Nanobody mutations at a modelled interface with Rrp4

The target was exosome complex component Rrp4 from Candidatus Heimdallarchaeota archaeon LC_3, possibly a single domain of it.

Target sequence: MSINFQKNQLVLPGDKLASGNYRPGQGVYREKTNEGTTFYSAFIGLASIRGNVISITPLQGSYVPLEGDVVIGVITSVGSRSWMVDINSPYPAILALNNVVDRNEGSGASDLNRFLQFGDLVLAKIISYDRTRDPSLTLHQRGLKKLVSGRIIEVSPVKIPRIIGKQGSMISLIKDMTKSQIYVGQNGRVLINAPDFETEKFIIEILEKIQQEAHISGLTDRIKELISEKLEKKITT

Starting nanobody (VHH) sequence: QVQLQESGGGLVQAGGSLRLSCAASGNFSFLPAMGWYRQAPGKEREFVAAIVWNGSTQYADSVKGRFTISRDNAKNTVYLQMNSLKPEDTAVYYCASRNNDYWGQGTQVTVSS

Folding the sequences together gives this model.
């Protein structure tokens, strides 16, 4: 086991970061061989380690793909057996036909536009990513799908954990109290399907407040209070 | 709500050019994909061109090489530069959001021989 960087050291794409029993964090990809696992930087940024998790803080503000992340992607190309997907990253993602349809339904398909077209939105999971090729996506998990309607907005990816909240507490609160469907991509894309325009606008204001106040304690209580006041005013008015 | 407003249509001679604009209103609107569709009298509405906010484009075969779609994300505005216009390009041109089902009111383009 070895570490090839000092804390907050500037690293370049492809730099070796470590070998041995570590876990890849943000901006880190791994290569497994019979001789062991080696970790590399995907981006130019500042390398760090916390516990056994190695991470890169990128110098650019774009989303850095991470295996297991659920993202909202936009179809940018329709191929013969796959789609190219923009996931708010320097790297496009690949969505294979077999990761969208059941094996039997897709075996004879000649026109992938039947399933997803240019500009369609998907809620998808990153199932593999390393620096040697583009991230791979899947829709084959409960809750992943084509997103057909709603207002999409962009927020800072680093603020998404606060929007979701511990075990989804914040996003569940917002969804339940406003009676809205909200899909949150860890890549900073949020799709809002509200019952009316005023509710949609209010949700956007809530999400902006969360971003602005993410560092101030008591945020969940303040958001709950704000929603309760809005709903009470709507009923009495 | 997103409101889409087209402009730039009109009458033009065959071989001429027009530039259509589509402005989306709403400061918090992020429209990942926008496009142009057209409908000639007595025909079904057909796809013309689309653009994703990252600059990726798609064109109908009938307009490839003649039409260019572009967008200004800061202004939430999409443009369709139409060159080498033909009489068969005569139609009402609609701006649309592909993922949110918002449509503009349309702008008439008439290409005379």
């Amino acid at each position: 086991m070895s570490i090839n960087f000092q804390k907050n050291q500037l690293v370049l794409p492809g730099d070796k970061l470590a070998s041995g029993n570590y876990r890849p964090g943000q901006g880190v990809y791994r290569e497994k061989t019979n001789e062991g696992t080696t970790f590399y930087s995907a981006f130019i940024g500042l390398a760090s380690i916390r516990g056994n998790v190695i991470s890169i803080t990128p110098l650019q503000g774009s989303y850095v793909p991470l295996e297991g992340d659920v993202v909202i992607g936009v179809i940018t190309s329709v191929g013969s057996r796959s789609w190219m997907v923009d996931i708010n990253s320097p790297y496009p993602a690949i969505l294979a036909l077999n990761n969208v349809v059941d094996r039997n339904e897709g075996s004879g398909a000649s026109d992938l536009n039947r399933f997803l077209q240019f500009g369609d939105l998907v809620l998808a999971k990153i199932i593999s990513y390393d620096r040697t090729r583009d991230p791979s996506l899947t829709l084959h998990q409960r809750g992943l799908k084509k997103l057909v309607s709603g207002r999409i907005i962009e927020v800072s990816p680093v603020k998404i954990p606060r929007i979701i909240g511990k075990q989804g507490s914040m996003i569940s609160l917002i969804k339940d109290m406003t009676k809205s469907q909200i899909y949150v991509g860890q890549n900073g894309r949020v799709l809002i399907n509200a019952p009316d325009f005023e509710t949609e606008k209010f949700i956007i204001e809530i999400l902006e407040k969360i971003q602005q106040e993410a560092h101030i304690s008591g945020l969940t209580d303040r958001i709950k209070e704000l929603i309760s006041e809005k709903l009470e005013k709507k009923i009495t008015t | 709500q997103v409101q889409l407003q087209e402009s730039g249509g009109g009458l033009v001679q065959a071989g001429g050019s027009l530039r259509l604009s589509c402005a989306a209103s709403g400061n918090f609107s992020f429209l990942p994909a926008m496009g142009w569709y057209r409908q000639a009298p007595g025909k079904e509405r057909e796809f013309v061109a689309a653009i994703v906010w990252n600059g990726s484009t798609q064109y109908a075969d009938s307009v490839k090489g003649r039409f260019t779609i572009s967008r200004d994300n800061a202004k939430n505005t999409v443009y369709l530069q139409m060159n080498s216009l033909k009489p068969e390009d005569t139609a009402v041109y609609y701006c649309a959001s592909r993922n949110n089902d918002y449509w503009g009111q349309g702008t008439q383009v008439t290409v005379s021989s």

Numbering runs sequentially along each chain, without an antibody scheme. All structures and binding outcomes below were computed, not measured.

The site comprised strands, loops and a helical patch. Initially, the binder's CDR1 lay against target Val74, Leu121, Ile152 and Ile153 and reached helical Ile204 and Glu208. CDR2 covered target Thr76 and Phe118, while CDR3 hydrogen-bonded to target Gln117. Each trial mutated the best binder so far, called the parent.

Trial 1. F28I, F30H and P32D altered CDR1, and Q58W altered CDR2. Phe28 had contacted target Ile204 and Glu208, Phe30 target Ile152 and Ile153, Pro32 target Val74, Leu121 and Ile152, and Gln58 target Phe118. With these in place, the binder was predicted to underperform the parent. No reliable pose emerged. Placing a charged aspartate against hydrophobic residues may have contributed.

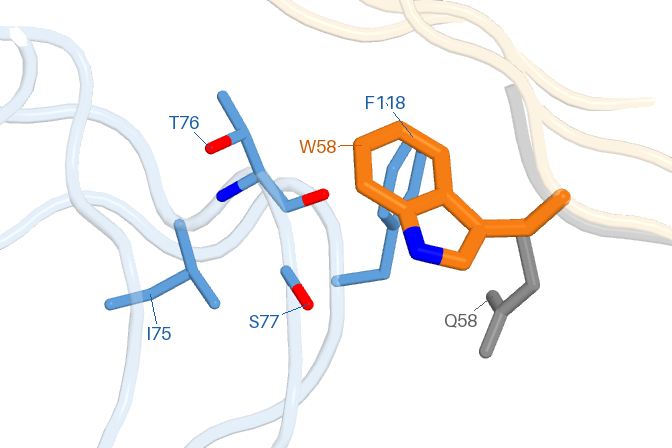
Q58W, overlaid on the parent's pose near target Thr76 and Phe118, with the old side chain gray, the new one orange and target residues blue. Throughout, dashed lines are the polar contacts of just the one model drawn; a bond that most other predictions lack is treated as absent in the text.

Trial 2. S29R replaced a CDR1 serine that grazed target Arg151. The modelled complex seemed more loosely bound, and its geometry was uncertain. A long, positive side chain may have been crowded or repelled by the target's arginine.

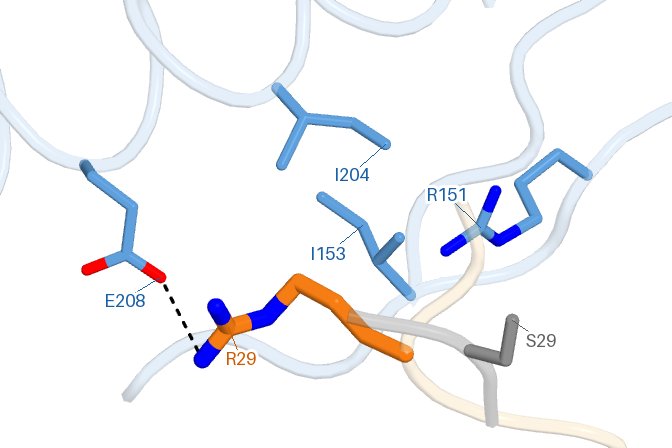
S29R with target Arg151, Ile153 and Glu208.

Trial 3. F28Y, I51Y, N54Y and D101H spanned all three CDRs. Phe28 had rested on the target helix, while Ile51 brushed target Phe118, Asn54 target Thr76 and Asp86, and Asp101 target Val148. Binding was expected to weaken. Without a dependable pose, no mutation could be singled out.

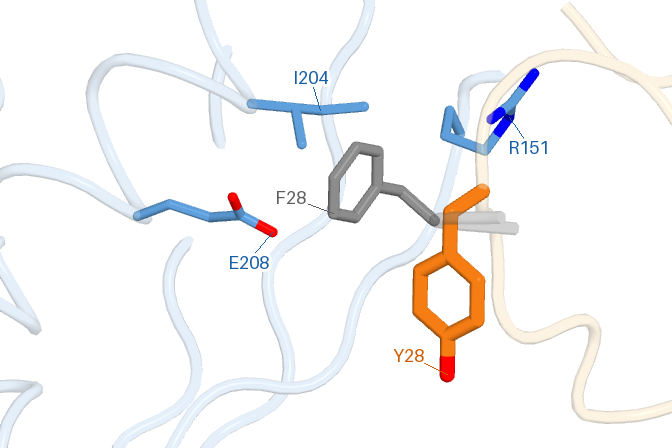
F28Y, overlaid on the parent's pose near target Arg151, Ile204 and Glu208.

Trial 4. F30Y added a hydroxyl to the ring lying on target Ile152 and Ile153, and R98Y replaced the CDR3 arginine that hydrogen-bonded to target Gln117. The variant's predicted affinity decreased. Its placement was unresolved, although losing a flexible, positive hydrogen-bond donor was one plausible cost.

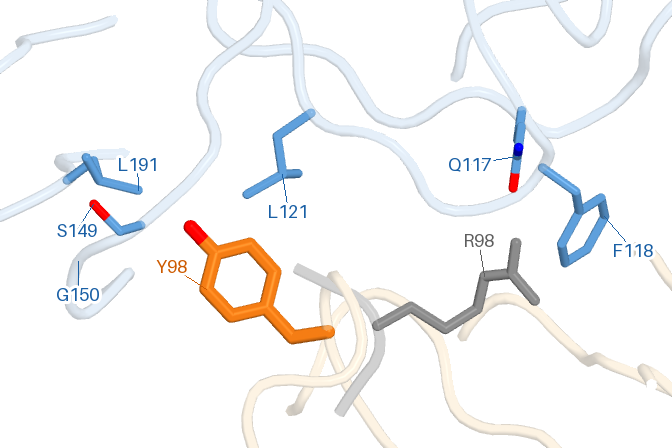
R98Y with target Gln117, Phe118 and Leu121.

Trial 5. V52F and T57Q changed CDR2, where Val52 nestled against target Val74, Thr76 and Phe118, and Thr57 skimmed that same phenylalanine. In silico, the pair looked like a downgrade. No convincing pose was found, perhaps because an aromatic ring exceeded the space that valine filled.

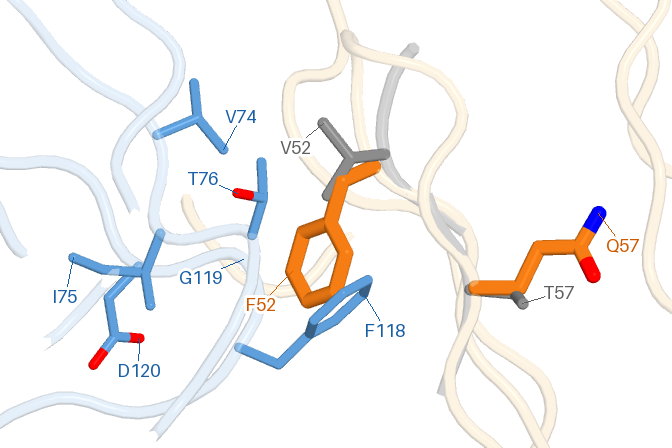
V52F and T57Q, overlaid on the parent's pose near target Val74, Thr76 and Phe118.

Trial 6. N99H and N100E changed CDR3. Asn99 had lightly touched target Gly119, Leu121 and Val148, and Asn100 had no steady partner. With both in place, the binder was predicted to outperform the parent, which it replaced. His99 packed against target Leu121, Val148 and Ser149 and hydrogen-bonded to the Gly150 backbone, while Glu100 grazed target Gly150, Arg151 and Ile152. Histidine offers both a flat surface and polar nitrogens, and glutamate may complement the nearby arginine, but neither was tested alone.

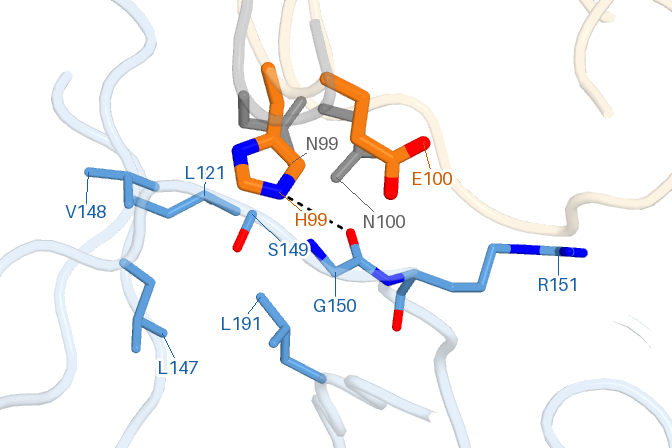
N99H and N100E with target Leu121, Val148, Gly150 and Arg151.

Trial 7. F30M and T57V replaced Phe30, now against target Ile152, Glu154 and Arg189, and Thr57, at the edge of target Phe118. The modelled complex seemed about as tightly bound, and the parent was kept. Met30 made no steady contact, Val57 stayed peripheral, and binder Trp53 gained packing on target Arg189, possibly offsetting the lost ring.

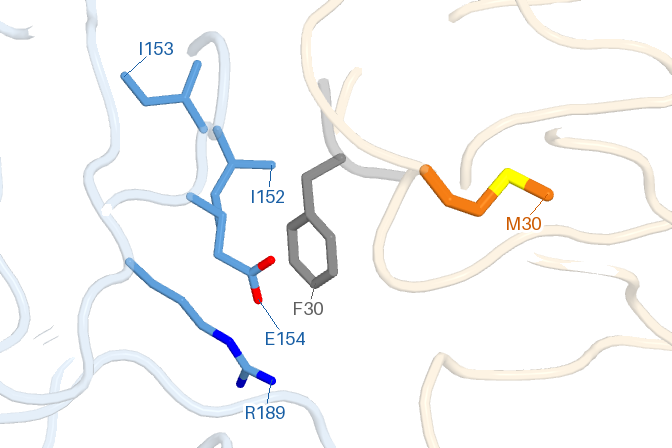
F30M with target Ile152, Glu154 and Arg189.

Trial 8. V52F was paired with H99T. Val52 had contacted target Val74, Thr76 and Phe118, and His99 target Leu121 and the Val148–Gly150 loop. Binding was expected to weaken sharply. Again no pose was trustworthy. Crowding at position 52 and threonine's shorter reach were both possible causes.

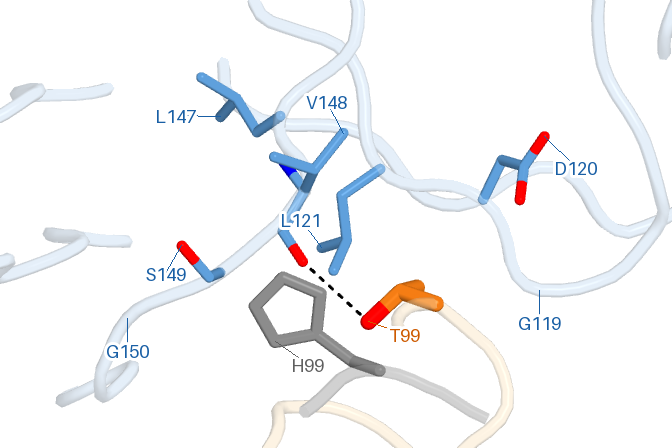
H99T with target Leu121, Val148, Ser149 and Gly150.

Trial 9. S29V replaced the serine at the fringe of target Arg151. Predicted affinity increased greatly, and the variant became the parent. Val29 itself still only grazed that arginine, but binder Phe28 regained packing on target Ile204 and Glu208, and Phe30 on target Ile153. A compact, branched side chain may have steadied CDR1 without arginine's length or charge.

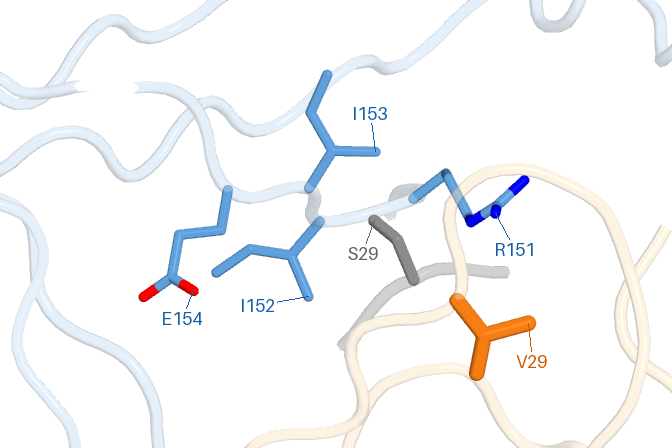
S29V with target Arg151, Ile152 and Ile153.

Trial 10. A33S added a hydroxyl to the CDR1 alanine resting on target Gly119. Computationally, it looked like a wash and was not retained. Ser33 touched the glycine more lightly, suggesting that a small polar group was tolerated but added nothing.

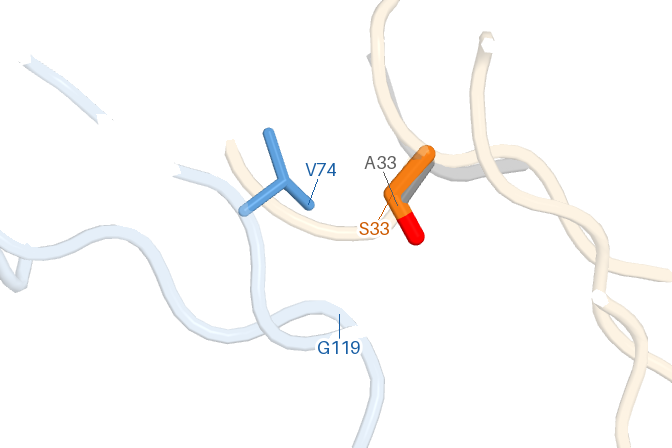
A33S with target Val74 and Gly119.

Trial 11. P32L replaced the proline seated against target Val74, Leu121 and Ile152. The binder was predicted to underperform the parent by a wide margin. The pose shifted, and Leu32 kept only target Leu121. Binder Asn27 and Phe28 lost backbone hydrogen bonds to target Arg151, and Gln1 left target Phe197, despite added CDR2 packing. Proline's compact, rigid ring probably held CDR1 in register.

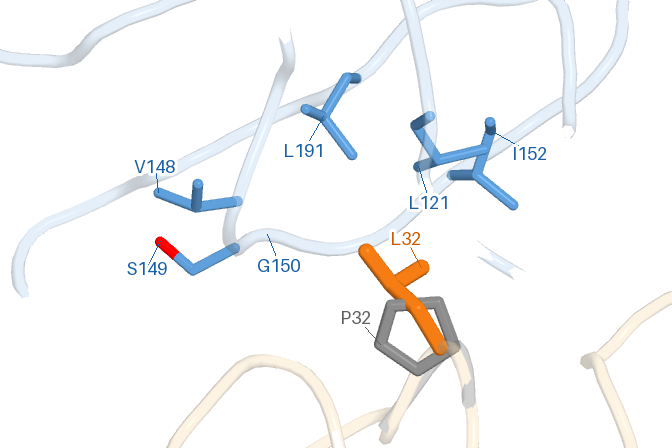
P32L near target Leu121 and Ile152, with the parent overlaid on the variant's pose.

Trial 12. I51F, S56G, E100P and Y102Q altered CDR2 and CDR3. Ser56 had rested on target Thr76, while Ile51 brushed target Phe118, Glu100 target Gly150 and Ile152, and Tyr102 target Arg151. The modelled complex seemed far more loosely bound, with no well-defined pose. Glycine and proline may have disturbed the loop shapes, but the cause was not isolated.

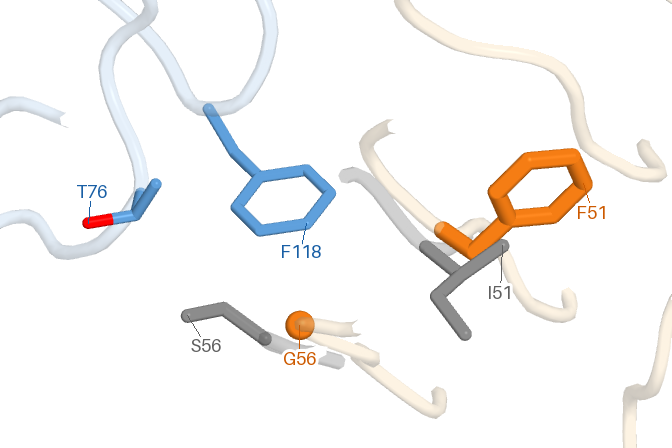
S56G and I51F with target Thr76 and Phe118.

Trial 13. F28S, A33V, Q58N and R98K were combined. Phe28 had packed on the target helix and bonded through its backbone to target Arg151. Ala33 had contacted target Gly119, Gln58 target Phe118, and Arg98 the backbone of that phenylalanine. Binding was expected to strengthen, and all four were carried forward. Ser28 gave up the helix but kept the backbone bond, and Val33 and Asn58 kept their partners. Lys98 retained the hydrogen bond, packed on target Gly119 and formed a salt bridge with target Asp120. Binder His99 also engaged those two residues, although Pro32 and His99 lost some hydrophobic packing. Better polar pairing by CDR3 could explain the gain, though no mutation was isolated.

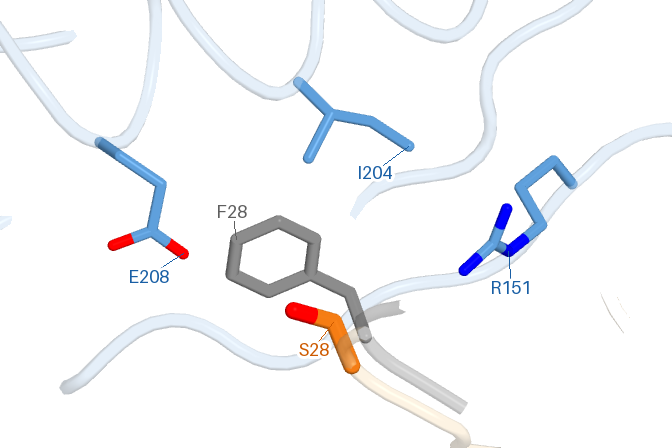
F28S with target Arg151, Ile204 and Glu208.

Trial 14. S28G, F30N, P32A and V52I were introduced together. Ser28 had bonded to target Arg151, Phe30 had covered target Ile152–Glu154, Pro32 had met target Ile152, and Val52 target Val74, Thr76 and Phe118. Predicted affinity decreased steeply. Gly28 kept its backbone bond, Asn30 bonded to the target Ile152 backbone, and Ile52 additionally reached target Gly119. However, Ala32 made only glancing contact, and binder Asn27 lost its bond to target Arg151. A more flexible, less hydrophobic CDR1 may have outweighed the new contacts.

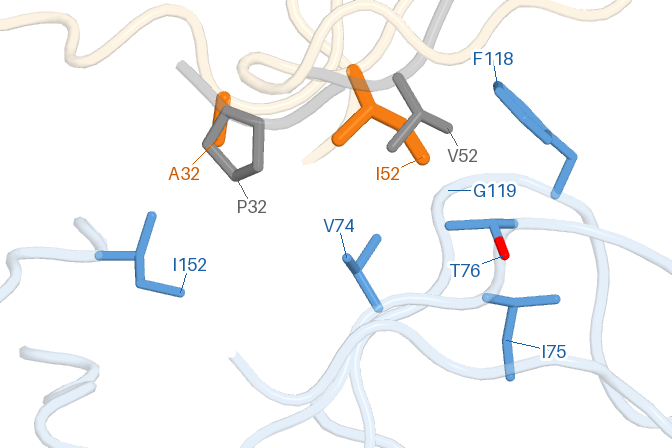
V52I and P32A with target Val74, Phe118, Gly119 and Ile152.

Trial 15. V52P and T57N replaced the valine against target Val74, Thr76 and Phe118 and the threonine bordering target Phe118. In silico, this looked like a major downgrade. Pro52 kept only target Thr76, and Asn57 remained marginal. Binder Ser56 lost its packing, and Lys98 its bond to the target Phe118 backbone. Proline may have distorted the strand leading into the CDR2 turn.

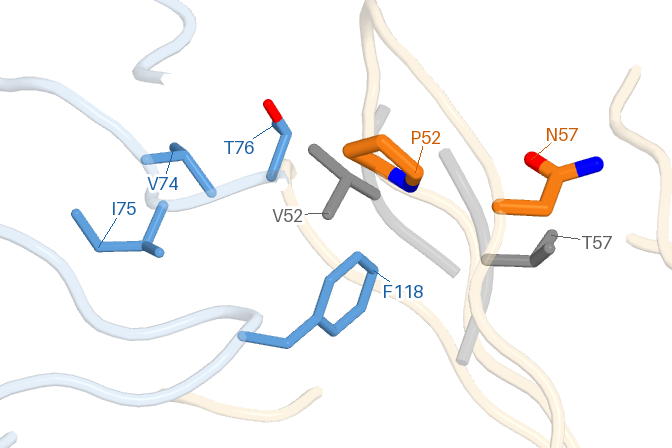
V52P and T57N with target Val74, Thr76 and Phe118.

Trial 16. N27D changed the CDR1 asparagine whose backbone hydrogen-bonded to target Arg151. The binder was predicted to roughly match the parent, which was kept. Asp27 preserved the bond, as expected of a main-chain interaction.

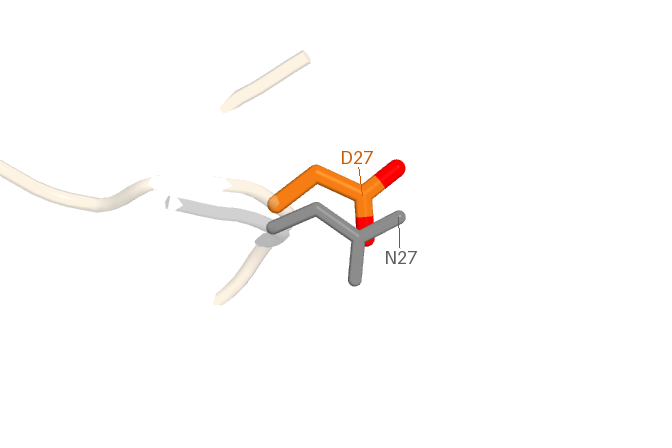
N27D, with no target residue close enough to be drawn.

The best design came from trial 13 and carried F28S, S29V, A33V, Q58N, R98K, N99H and N100E. It was predicted to bind far better than the starting nanobody, with a confidently modelled interface.

Final sequence: QVQLQESGGGLVQAGGSLRLSCAASGNSVFLPVMGWYRQAPGKEREFVAAIVWNGSTNYADSVKGRFTISRDNAKNTVYLQMNSLKPEDTAVYYCASKHEDYWGQGTQVTVSS

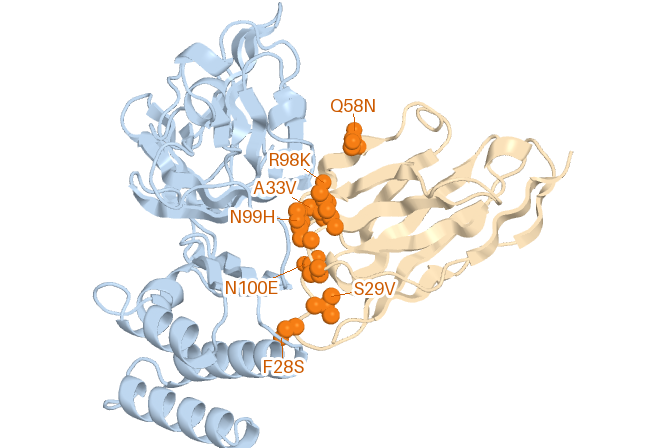
The final complex, with the target pale blue, the binder pale orange and side chains that differ from the start as orange spheres.

For this target, the predictions favored a well-shaped CDR1, with compact, branched Val29, rigid Pro32 against target Ile152, and backbone bonds from positions 27 and 28 to target Arg151. Aromatic packing at 28 and 30 appeared replaceable. They favored valine at binder position 52, against target Val74, Thr76 and Phe118, with small neighbors around that phenylalanine. In CDR3, they favored a positive Lys98 beside target Asp120, a ring capable of hydrogen bonding at 99 beside target Leu121 and Gly150, and Glu100 near target Arg151, although these were introduced only in combinations. The clearest changes to avoid were arginine at 29 and leucine at 32. Every replacement of Val52 also lowered predicted binding, though always alongside other mutations.